# Substitutions in an antibody Fv directed at a YlxR domain-containing protein

The starting design is an antibody Fv that sits against helices of its target, a YlxR domain-containing protein from unclassified Candidatus Epulonipiscium. None of these binders has been made or assayed; all structures and binding effects are predictions.

Target: MKDKQELIRVVRSNMGTVSIDFTGKSPGRGAYICNNLDCLQRAIKTRGLERSFKTAVPKCIYEELLRQGSV

Starting design: VH: EVKLDETGGGLVQPGRPMKLSCVASGFKFKYVSMNWVRQSPEKGLEWVAQILPPILDSETYYSDSVKGRFTISRDDSKSSVYLQMNNLRVEDMGIYYCTGSIGYHDYWGQGTSVTVSS VL: DVVMTQTPLSLPVSLGDQASISCRSSQSVDLSLGESELRWYLQKPGQSPKVLIYKISNRVSGVPDRFSGSGSGTDFTLKISRVEAEDLGVYFCSQYYNFRATFGGGTKLEIK

Folding the sequences together gives this model.
Amino acid sequence: MKDKQELIRVVRSNMGTVSIDFTGKSPGRGAYICNNLDCLQRAIKTRGLERSFKTAVPKCIYEELLRQGSV
Amino acid sequence: EVKLDETGGGLVQPGRPMKLSCVASGFKFKYVSMNWVRQSPEKGLEWVAQILPPILDSETYYSDSVKGRFTISRDDSKSSVYLQMNNLRVEDMGIYYCTGSIGYHDYWGQGTSVTVSS
Amino acid sequence: DVVMTQTPLSLPVSLGDQASISCRSSQSVDLSLGESELRWYLQKPGQSPKVLIYKISNRVSGVPDRFSGSGSGTDFTLKISRVEAEDLGVYFCSQYYNFRATFGGGTKLEIK
Repeated sequence: MKDKQELIRVVRSNMGTVSIDFTGKSPGRGAYICNNLDCLQRAIKTRGLERSFKTAVPKCIYEELLRQGSV
Repeated sequence: EVKLDETGGGLVQPGRPMKLSCVASGFKFKYVSMNWVRQSPEKGLEWVAQILPPILDSETYYSDSVKGRFTISRDDSKSSVYLQMNNLRVEDMGIYYCTGSIGYHDYWGQGTSVTVSS
Repeated sequence: DVVMTQTPLSLPVSLGDQASISCRSSQSVDLSLGESELRWYLQKPGQSPKVLIYKISNRVSGVPDRFSGSGSGTDFTLKISRVEAEDLGVYFCSQYYNFRATFGGGTKLEIK
């Protein structure tokens, strides 16, 4: 059995675009968020990514993170 | 086991309303975006509407073909998603599927048939 | 709206043949945007569609490795290296972007 990855990297590019970094190597400022639903819910409610990036994070990013954190 | 069970389809006259229901089990429903997708011989598969989880304000999205006539809603205490269809047209007929994405998997129900006949 | 154009409409094969199905989008699919998706589905007779491939090239758990997806930009391909009887049915591609999805018109994989 392979262990589930515990963290997902999210990156803010030099142009200000926020995206999920599936490679771990995308250029820009990185932040890591947990890969499980309970932790994701807490992180979303506390606006951890917004504070780290100092910008709004699009709902589509959170929706995809929630899909990835289910399991 | 993930299960999605659509009900509420049937025969309806143009201009009349119909409400579809979908009951989900086997996953943490309140964290999952839910969708309706329809299938007809003329148009194939056509996405109809999406509703986001409550943590994302249960925000809703609609295809242009149904916007203003259809309303998607959810009741997380019943693990259910609904589609209220008003002012139905012949073009709306087809098999309606309830769907959800969990991890990398899409789950689809068996579908419920909607026939719009004048 | 993004239009997905799928070819061919019908693909007759013999068992054991390679099959190739094409899907073209009217707008570029860029997986680096995070919210973008390109999927392939199989719908067997009397069943609902089931996802085979997500994010262009990743097989869903349980999908045989004879299925492969590829492509970039606007052009995408699903290949089946050796068609088996359980592979018959209608294949659809789809894209997802910004909470909206569109589907290709389908390709019926059938025996000659």

Numbering is sequential along each chain, and binder residues are marked VH or VL. VH K28 and Y31 lie against target L37, while VH I55 and L56 cover a patch including target I44, Y62 and L66. VH CDR-H3 meets target R67 and Q68. Salt bridges join VH D57 and E59 to target K59, and VL K55 to target E64.

## 1. VH Y31F and VH L56V

In the prediction, this variant seems to bind far less strongly than the starting design, which remains the baseline. VH F31 still contacts target L37 and Q41 but, lacking the hydroxyl, loses the hydrogen bond to Q41. The shorter VH V56 keeps target Y62 and gives up E63 and L66. Either loss could be responsible.

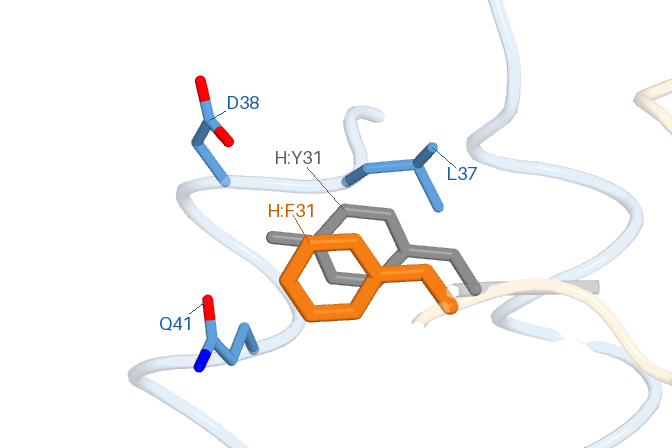
VH Y31F beside target L37, D38 and Q41, with the old side chain gray, the new one orange and target residues blue. Here and below, any dashes link polar atoms that lie close in one sampled model; some don't hold up in repeat predictions, and the text doesn't count them.

## 2. VH E59R and VH S101R

According to the prediction, these substitutions make the binder much worse at holding the target, and neither is kept. VH E59R replaces a salt bridge to target K59 with a pairing of like charges. VH R101 contacts target R67, as the serine does, but adds a positive charge beside it. Repulsion at both sites is a plausible cause.

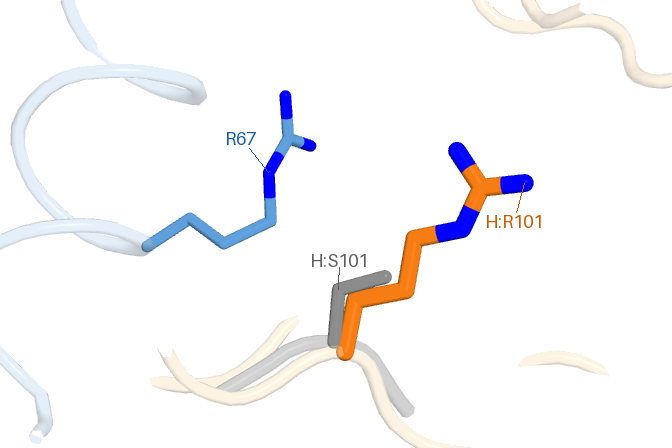
VH S101R beside target R67.

## 3. VH Y31L and VH Y104D

As modelled, this pair likely makes a looser binder, so the baseline stands. VH L31 touches target L37 and S70 but loses the tyrosine's packing and hydrogen bond with Q41. VH D104 only grazes target Q68, where the original ring rests. Both smaller side chains may leave useful surface uncovered.

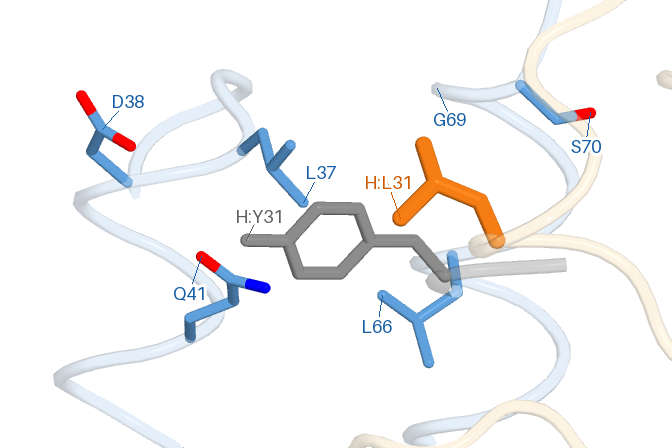
VH Y31L among target L37, Q41 and S70.

## 4. VH Y104N

The VH Y104N variant seems, by prediction, to bind more strongly, and it becomes the baseline. Ring packing against target Q68 gives way to a hydrogen bond, a natural interaction for amide side chains. That bond may explain the gain, which comes although VH S33 loses its packing with target E63.

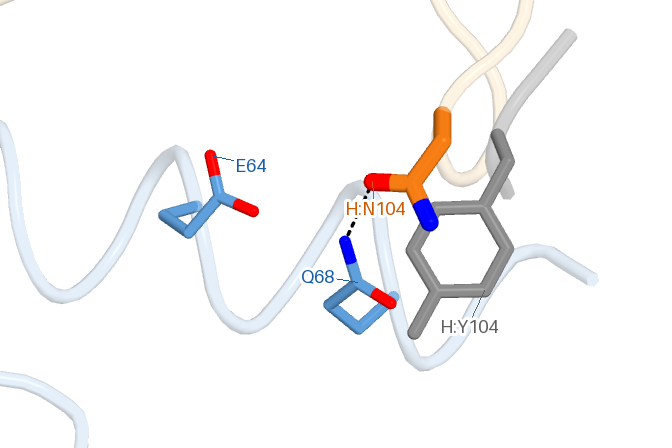
VH Y104N near target E64 and Q68.

## 5. VH I102M and VH G103P

The prediction is that this variant holds the target far worse, and it is dropped. VH M102 loosens the isoleucine's contact with target S70. VH P103 lies against target R67, Q68 and V71, but the glycine's backbone hydrogen bond to R67 disappears, as does the bond from VH N104 to target Q68. Proline, rigid and without a backbone NH, may disturb the loop's fit.

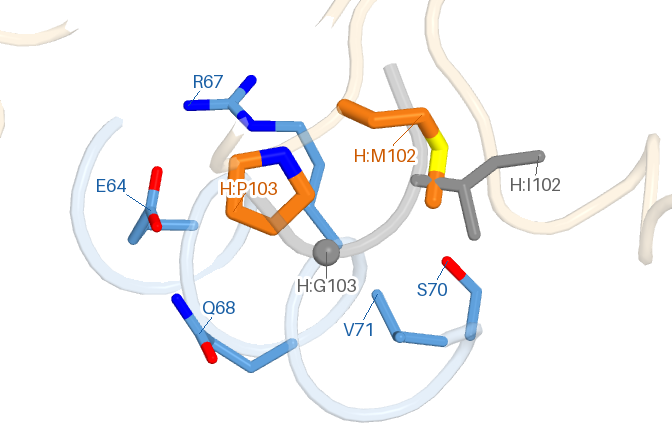
VH G103P and I102M near target R67, Q68, S70 and V71.

## 6. VH S33R and VH I102W

These substitutions are expected to make a much looser binder, and neither is retained. VH R33 trades the serine's hydrogen bond to target E63 for a salt bridge, but also approaches the positive target R67, and VL F99 loses contact with target E63. VH W102 merely brushes target S70, where isoleucine packs. Repulsion or bulk may outweigh the new salt bridge.

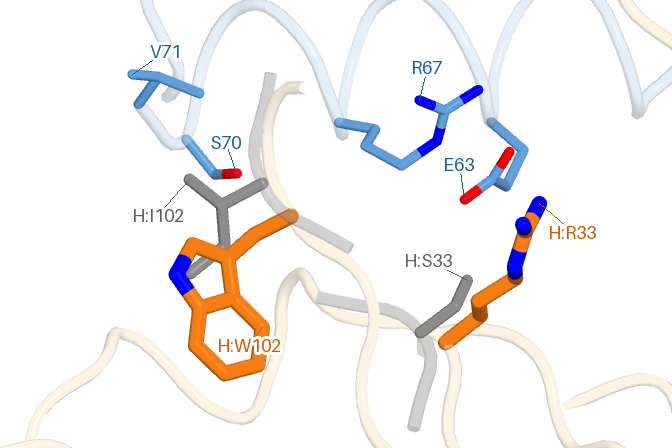
VH I102W and S33R near target E63, R67 and S70.

## 7. VH Y31N

It seems from the modelling that VH Y31N binds less strongly, leaving the baseline in place. Asparagine reaches only target L37, whereas tyrosine also engages Q41. This single substitution isolates the position and suggests that a small polar group cannot replace the ring's reach and surface.

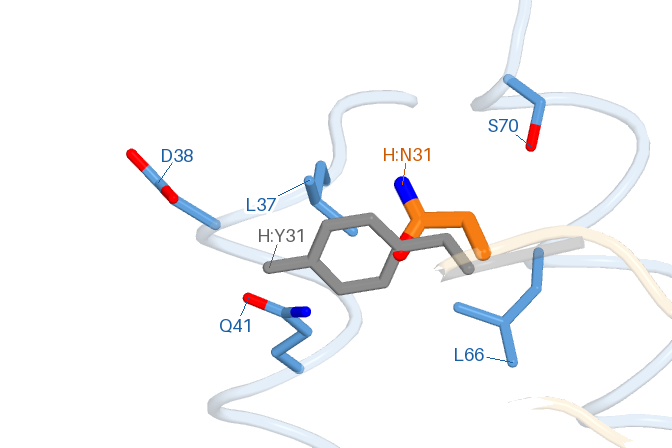
VH Y31N beside target L37, D38 and Q41.

## 8. VH L56Q and VL G34W

According to the prediction, this pair leaves the binder far worse at holding the target, and it is discarded. In the baseline, VH L56 nestles among target K59, Y62, E63 and L66, while VL G34 skims target C60 and I61. The variant cannot be placed reliably on the target, so lost hydrophobic packing and crowding by tryptophan are only conjectures.

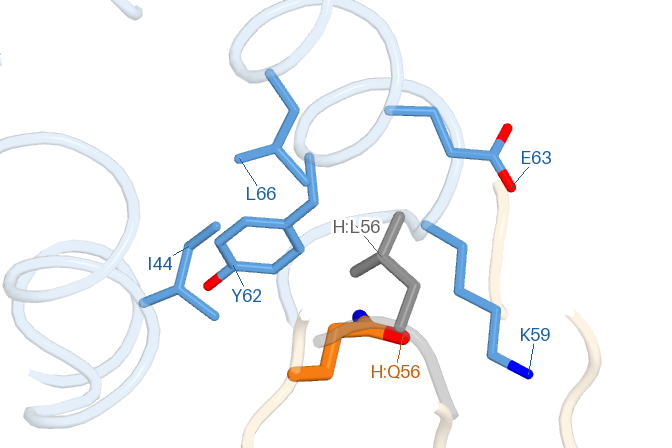
VH L56Q with target K59, Y62, E63 and L66.

## 9. VH I55E and VL Y96F

By computation, these substitutions likely make a far looser binder, and the baseline stays. VH E55 hydrogen-bonds to target Q41 but abandons the isoleucine's contacts with I44, K45 and L66. VL F96 lacks the hydroxyl that bonds to target E63. The cost may come from that missing bond, from placing a charge at a partly hydrophobic patch, or both.

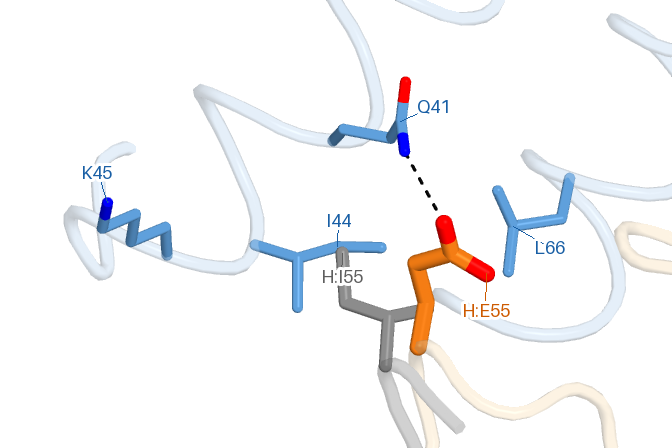
VH I55E facing target Q41, I44, K45 and L66.

## 10. VH L52T and VH N104H

This variant appears in the prediction to bind less strongly and is not carried forward. VH T52 loses the leucine's contact with target K59. VH H104 scarcely reaches target Q68, to which asparagine forms a hydrogen bond. Each substitution removes an interaction, and their effects cannot be separated.

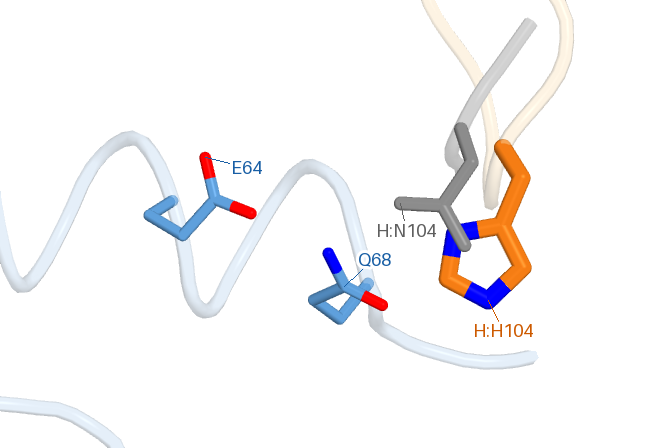
VH N104H near target E64 and Q68.

## 11. VH P53I and VH I102L

The prediction has this variant holding the target much worse, so it is set aside. VH I53 packs against target L66, which proline only grazes, while VH L102 loses target S70. Other contacts shift, and the hydrogen bond from VH S33 to target E63 disappears. Removing the proline may reshape CDR-H2, although the contacts do not establish this.

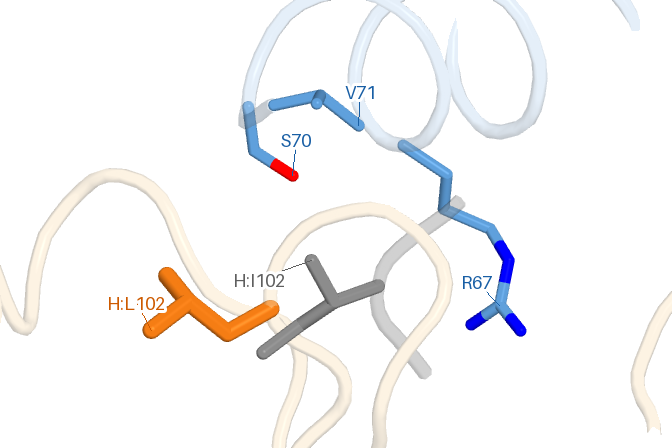
VH I102L near target R67, S70 and V71.

## 12. VL L33M

VL L33M is predicted to make the binder neither tighter nor looser, and leucine is retained. Methionine settles against target T17, whereas leucine lightly touches T17, V18 and I61. This modest extra packing apparently adds little.

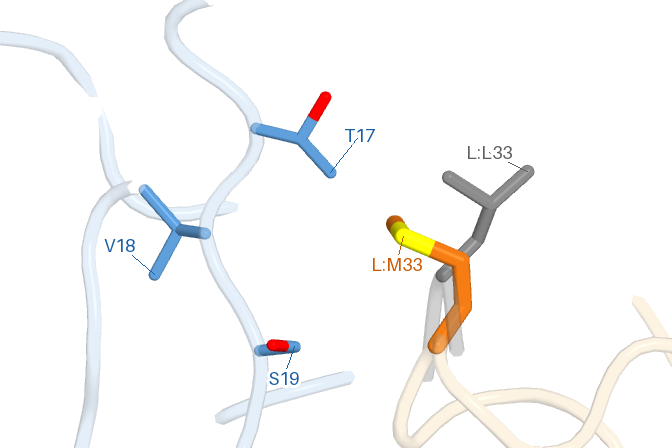
VL L33M beside target T17, V18 and S19.

## 13. VH I55V and VH G103Q

As computed, this variant seems to bind more strongly, and both substitutions enter the baseline. VH V55 loses target L66 but retains Q41, I44 and K45. VH Q103 preserves the backbone bond to target R67 and takes over contact with target S70 from VH I102. VH K28 gains a salt bridge and VH Y31 a hydrogen bond to target D38, while VH N104 loses its bond to target Q68. The gain may reflect this wider rearrangement, and neither substitution can be credited alone.

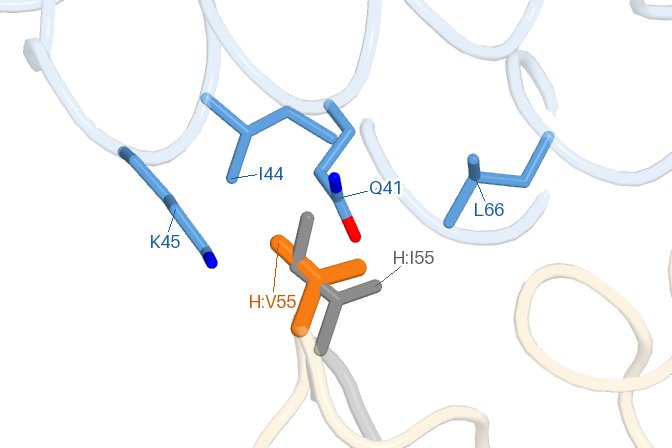
VH I55V facing target Q41, I44, K45 and L66.

## 14. VH I102V

According to the prediction, VH I102V makes the binder no better or worse at holding the target, and the baseline is unchanged. Both side chains make only glancing contact with target R67, so the missing methyl group probably matters little.

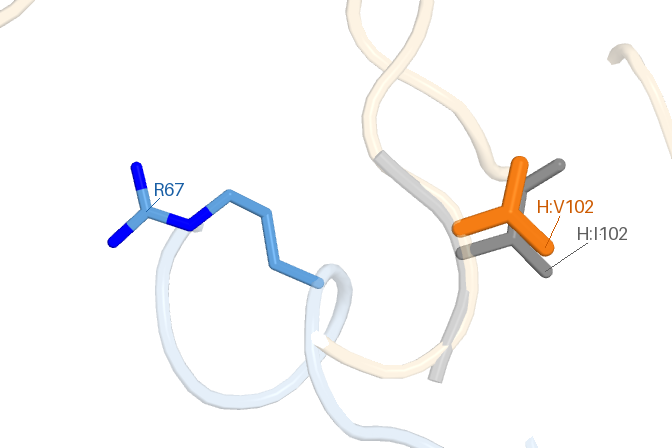
VH I102V near target R67.

## 15. VH S101V and VL E37G

As modelled, this pair likely makes a tighter binder, and it becomes the baseline. VH V101 rests against target R67, as serine does. VL E37G removes a negative charge near target E64, and the adjacent VL S36 gains hydrogen bonds to target E64 and R67. Relieved repulsion and a better-seated loop are plausible reasons, though the valine may also contribute.

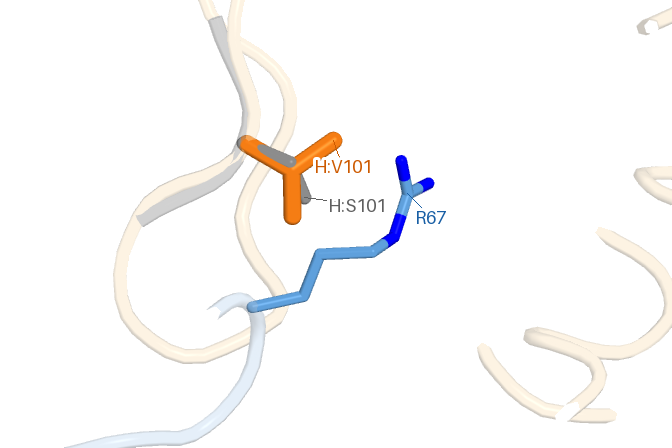
VH S101V beside target R67.

## 16. VL S32L and VL S36Y

This variant seems, by prediction, to bind about as strongly as the baseline and is not adopted. VL L32 exchanges a backbone bond with target I20 for packing against S19 and C60. VL Y36 gives up hydrogen bonds to target E64 and R67, instead bonding to the I20 backbone and lying against F22 and E64. Gains and losses appear to cancel.

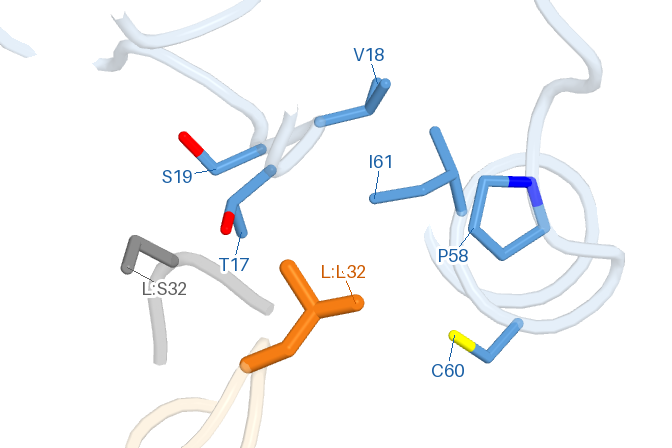
VL S32L near target S19 and C60, with the old binder superposed on the new pose.

## 17. VL S32H and VL G34M

The predicted hold on the target is about the same with these substitutions, and neither is kept. VL H32 loses the backbone bond to target I20, and VL S36 loses its backbone bond to target E64. VL M34 packs against target I61, which glycine hardly reaches, perhaps compensating.

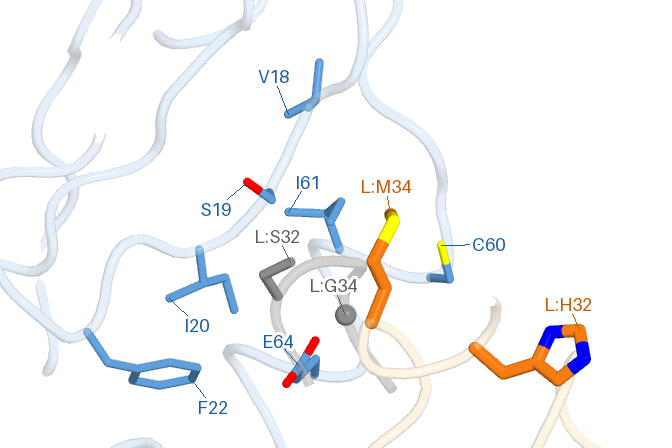
VL G34M and S32H near target I20, C60, I61 and E64.

## 18. VH Y31R and VL L31F

These substitutions are expected to make a looser binder, and the baseline stands. VH R31 leaves the tyrosine's partners, target D38 and Q41, and hydrogen-bonds to target N35 and the L66 backbone. The salt bridge from VH K28 to target D38 also goes. VL F31 loses a marginal contact with target F22. The new bonds apparently do not offset these losses.

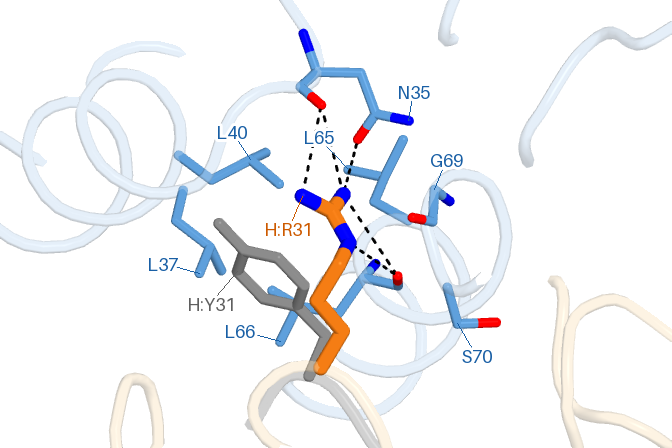
VH Y31R near target N35, L37, L66 and G69, with the old binder superposed on the new pose.

## Final design and target preferences

The best design is variant 15, carrying VH I55V, S101V, G103Q and Y104N with VL E37G. It is predicted to bind far better than the starting design, and its interface is modelled with confidence.

Final design: VH: EVKLDETGGGLVQPGRPMKLSCVASGFKFKYVSMNWVRQSPEKGLEWVAQILPPVLDSETYYSDSVKGRFTISRDDSKSSVYLQMNNLRVEDMGIYYCTGVIQNHDYWGQGTSVTVSS VL: DVVMTQTPLSLPVSLGDQASISCRSSQSVDLSLGESGLRWYLQKPGQSPKVLIYKISNRVSGVPDRFSGSGSGTDFTLKISRVEAEDLGVYFCSQYYNFRATFGGGTKLEIK

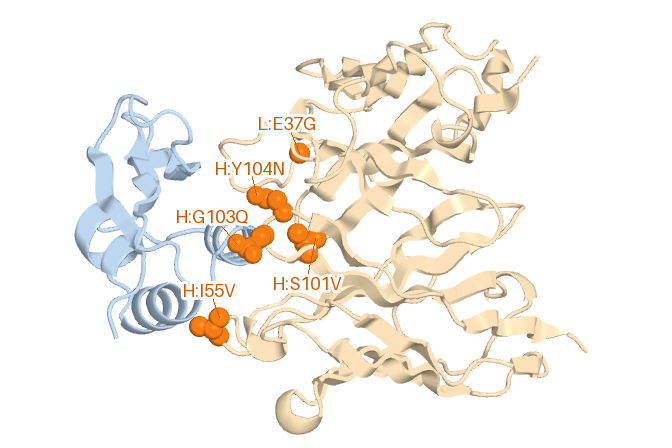
The final complex, with the target pale blue, the binder pale orange and side chains that differ from the start as orange spheres.

The predictions favor tyrosine at VH 31, supplying a ring and a hydroxyl to the surface around target L37, D38 and Q41. They also favor aliphatic side chains in CDR-H2: valine at VH 55 against target I44, and leucines at VH 52 and 56 along the target helix spanning K59 to L66. Much of this evidence comes from paired substitutions.

At target R67 and Q68, the preferred VH loop has valine at 101, glutamine at 103 and asparagine at 104, with backbone hydrogen bonding intact. Charged target residues have complementary partners: VH K28 for D38, VH E59 for K59, VL K55 and S36 for E64, and the hydroxyls of VH S33 and VL Y96 for E63. VL 32 to 34 appear comparatively tolerant.

The predictions argue against positive charges beside target K59 or R67, an acid beside target E64, proline at VH 103, polar replacements in the VH CDR-H2 hydrophobic patch, and shortening VH L56.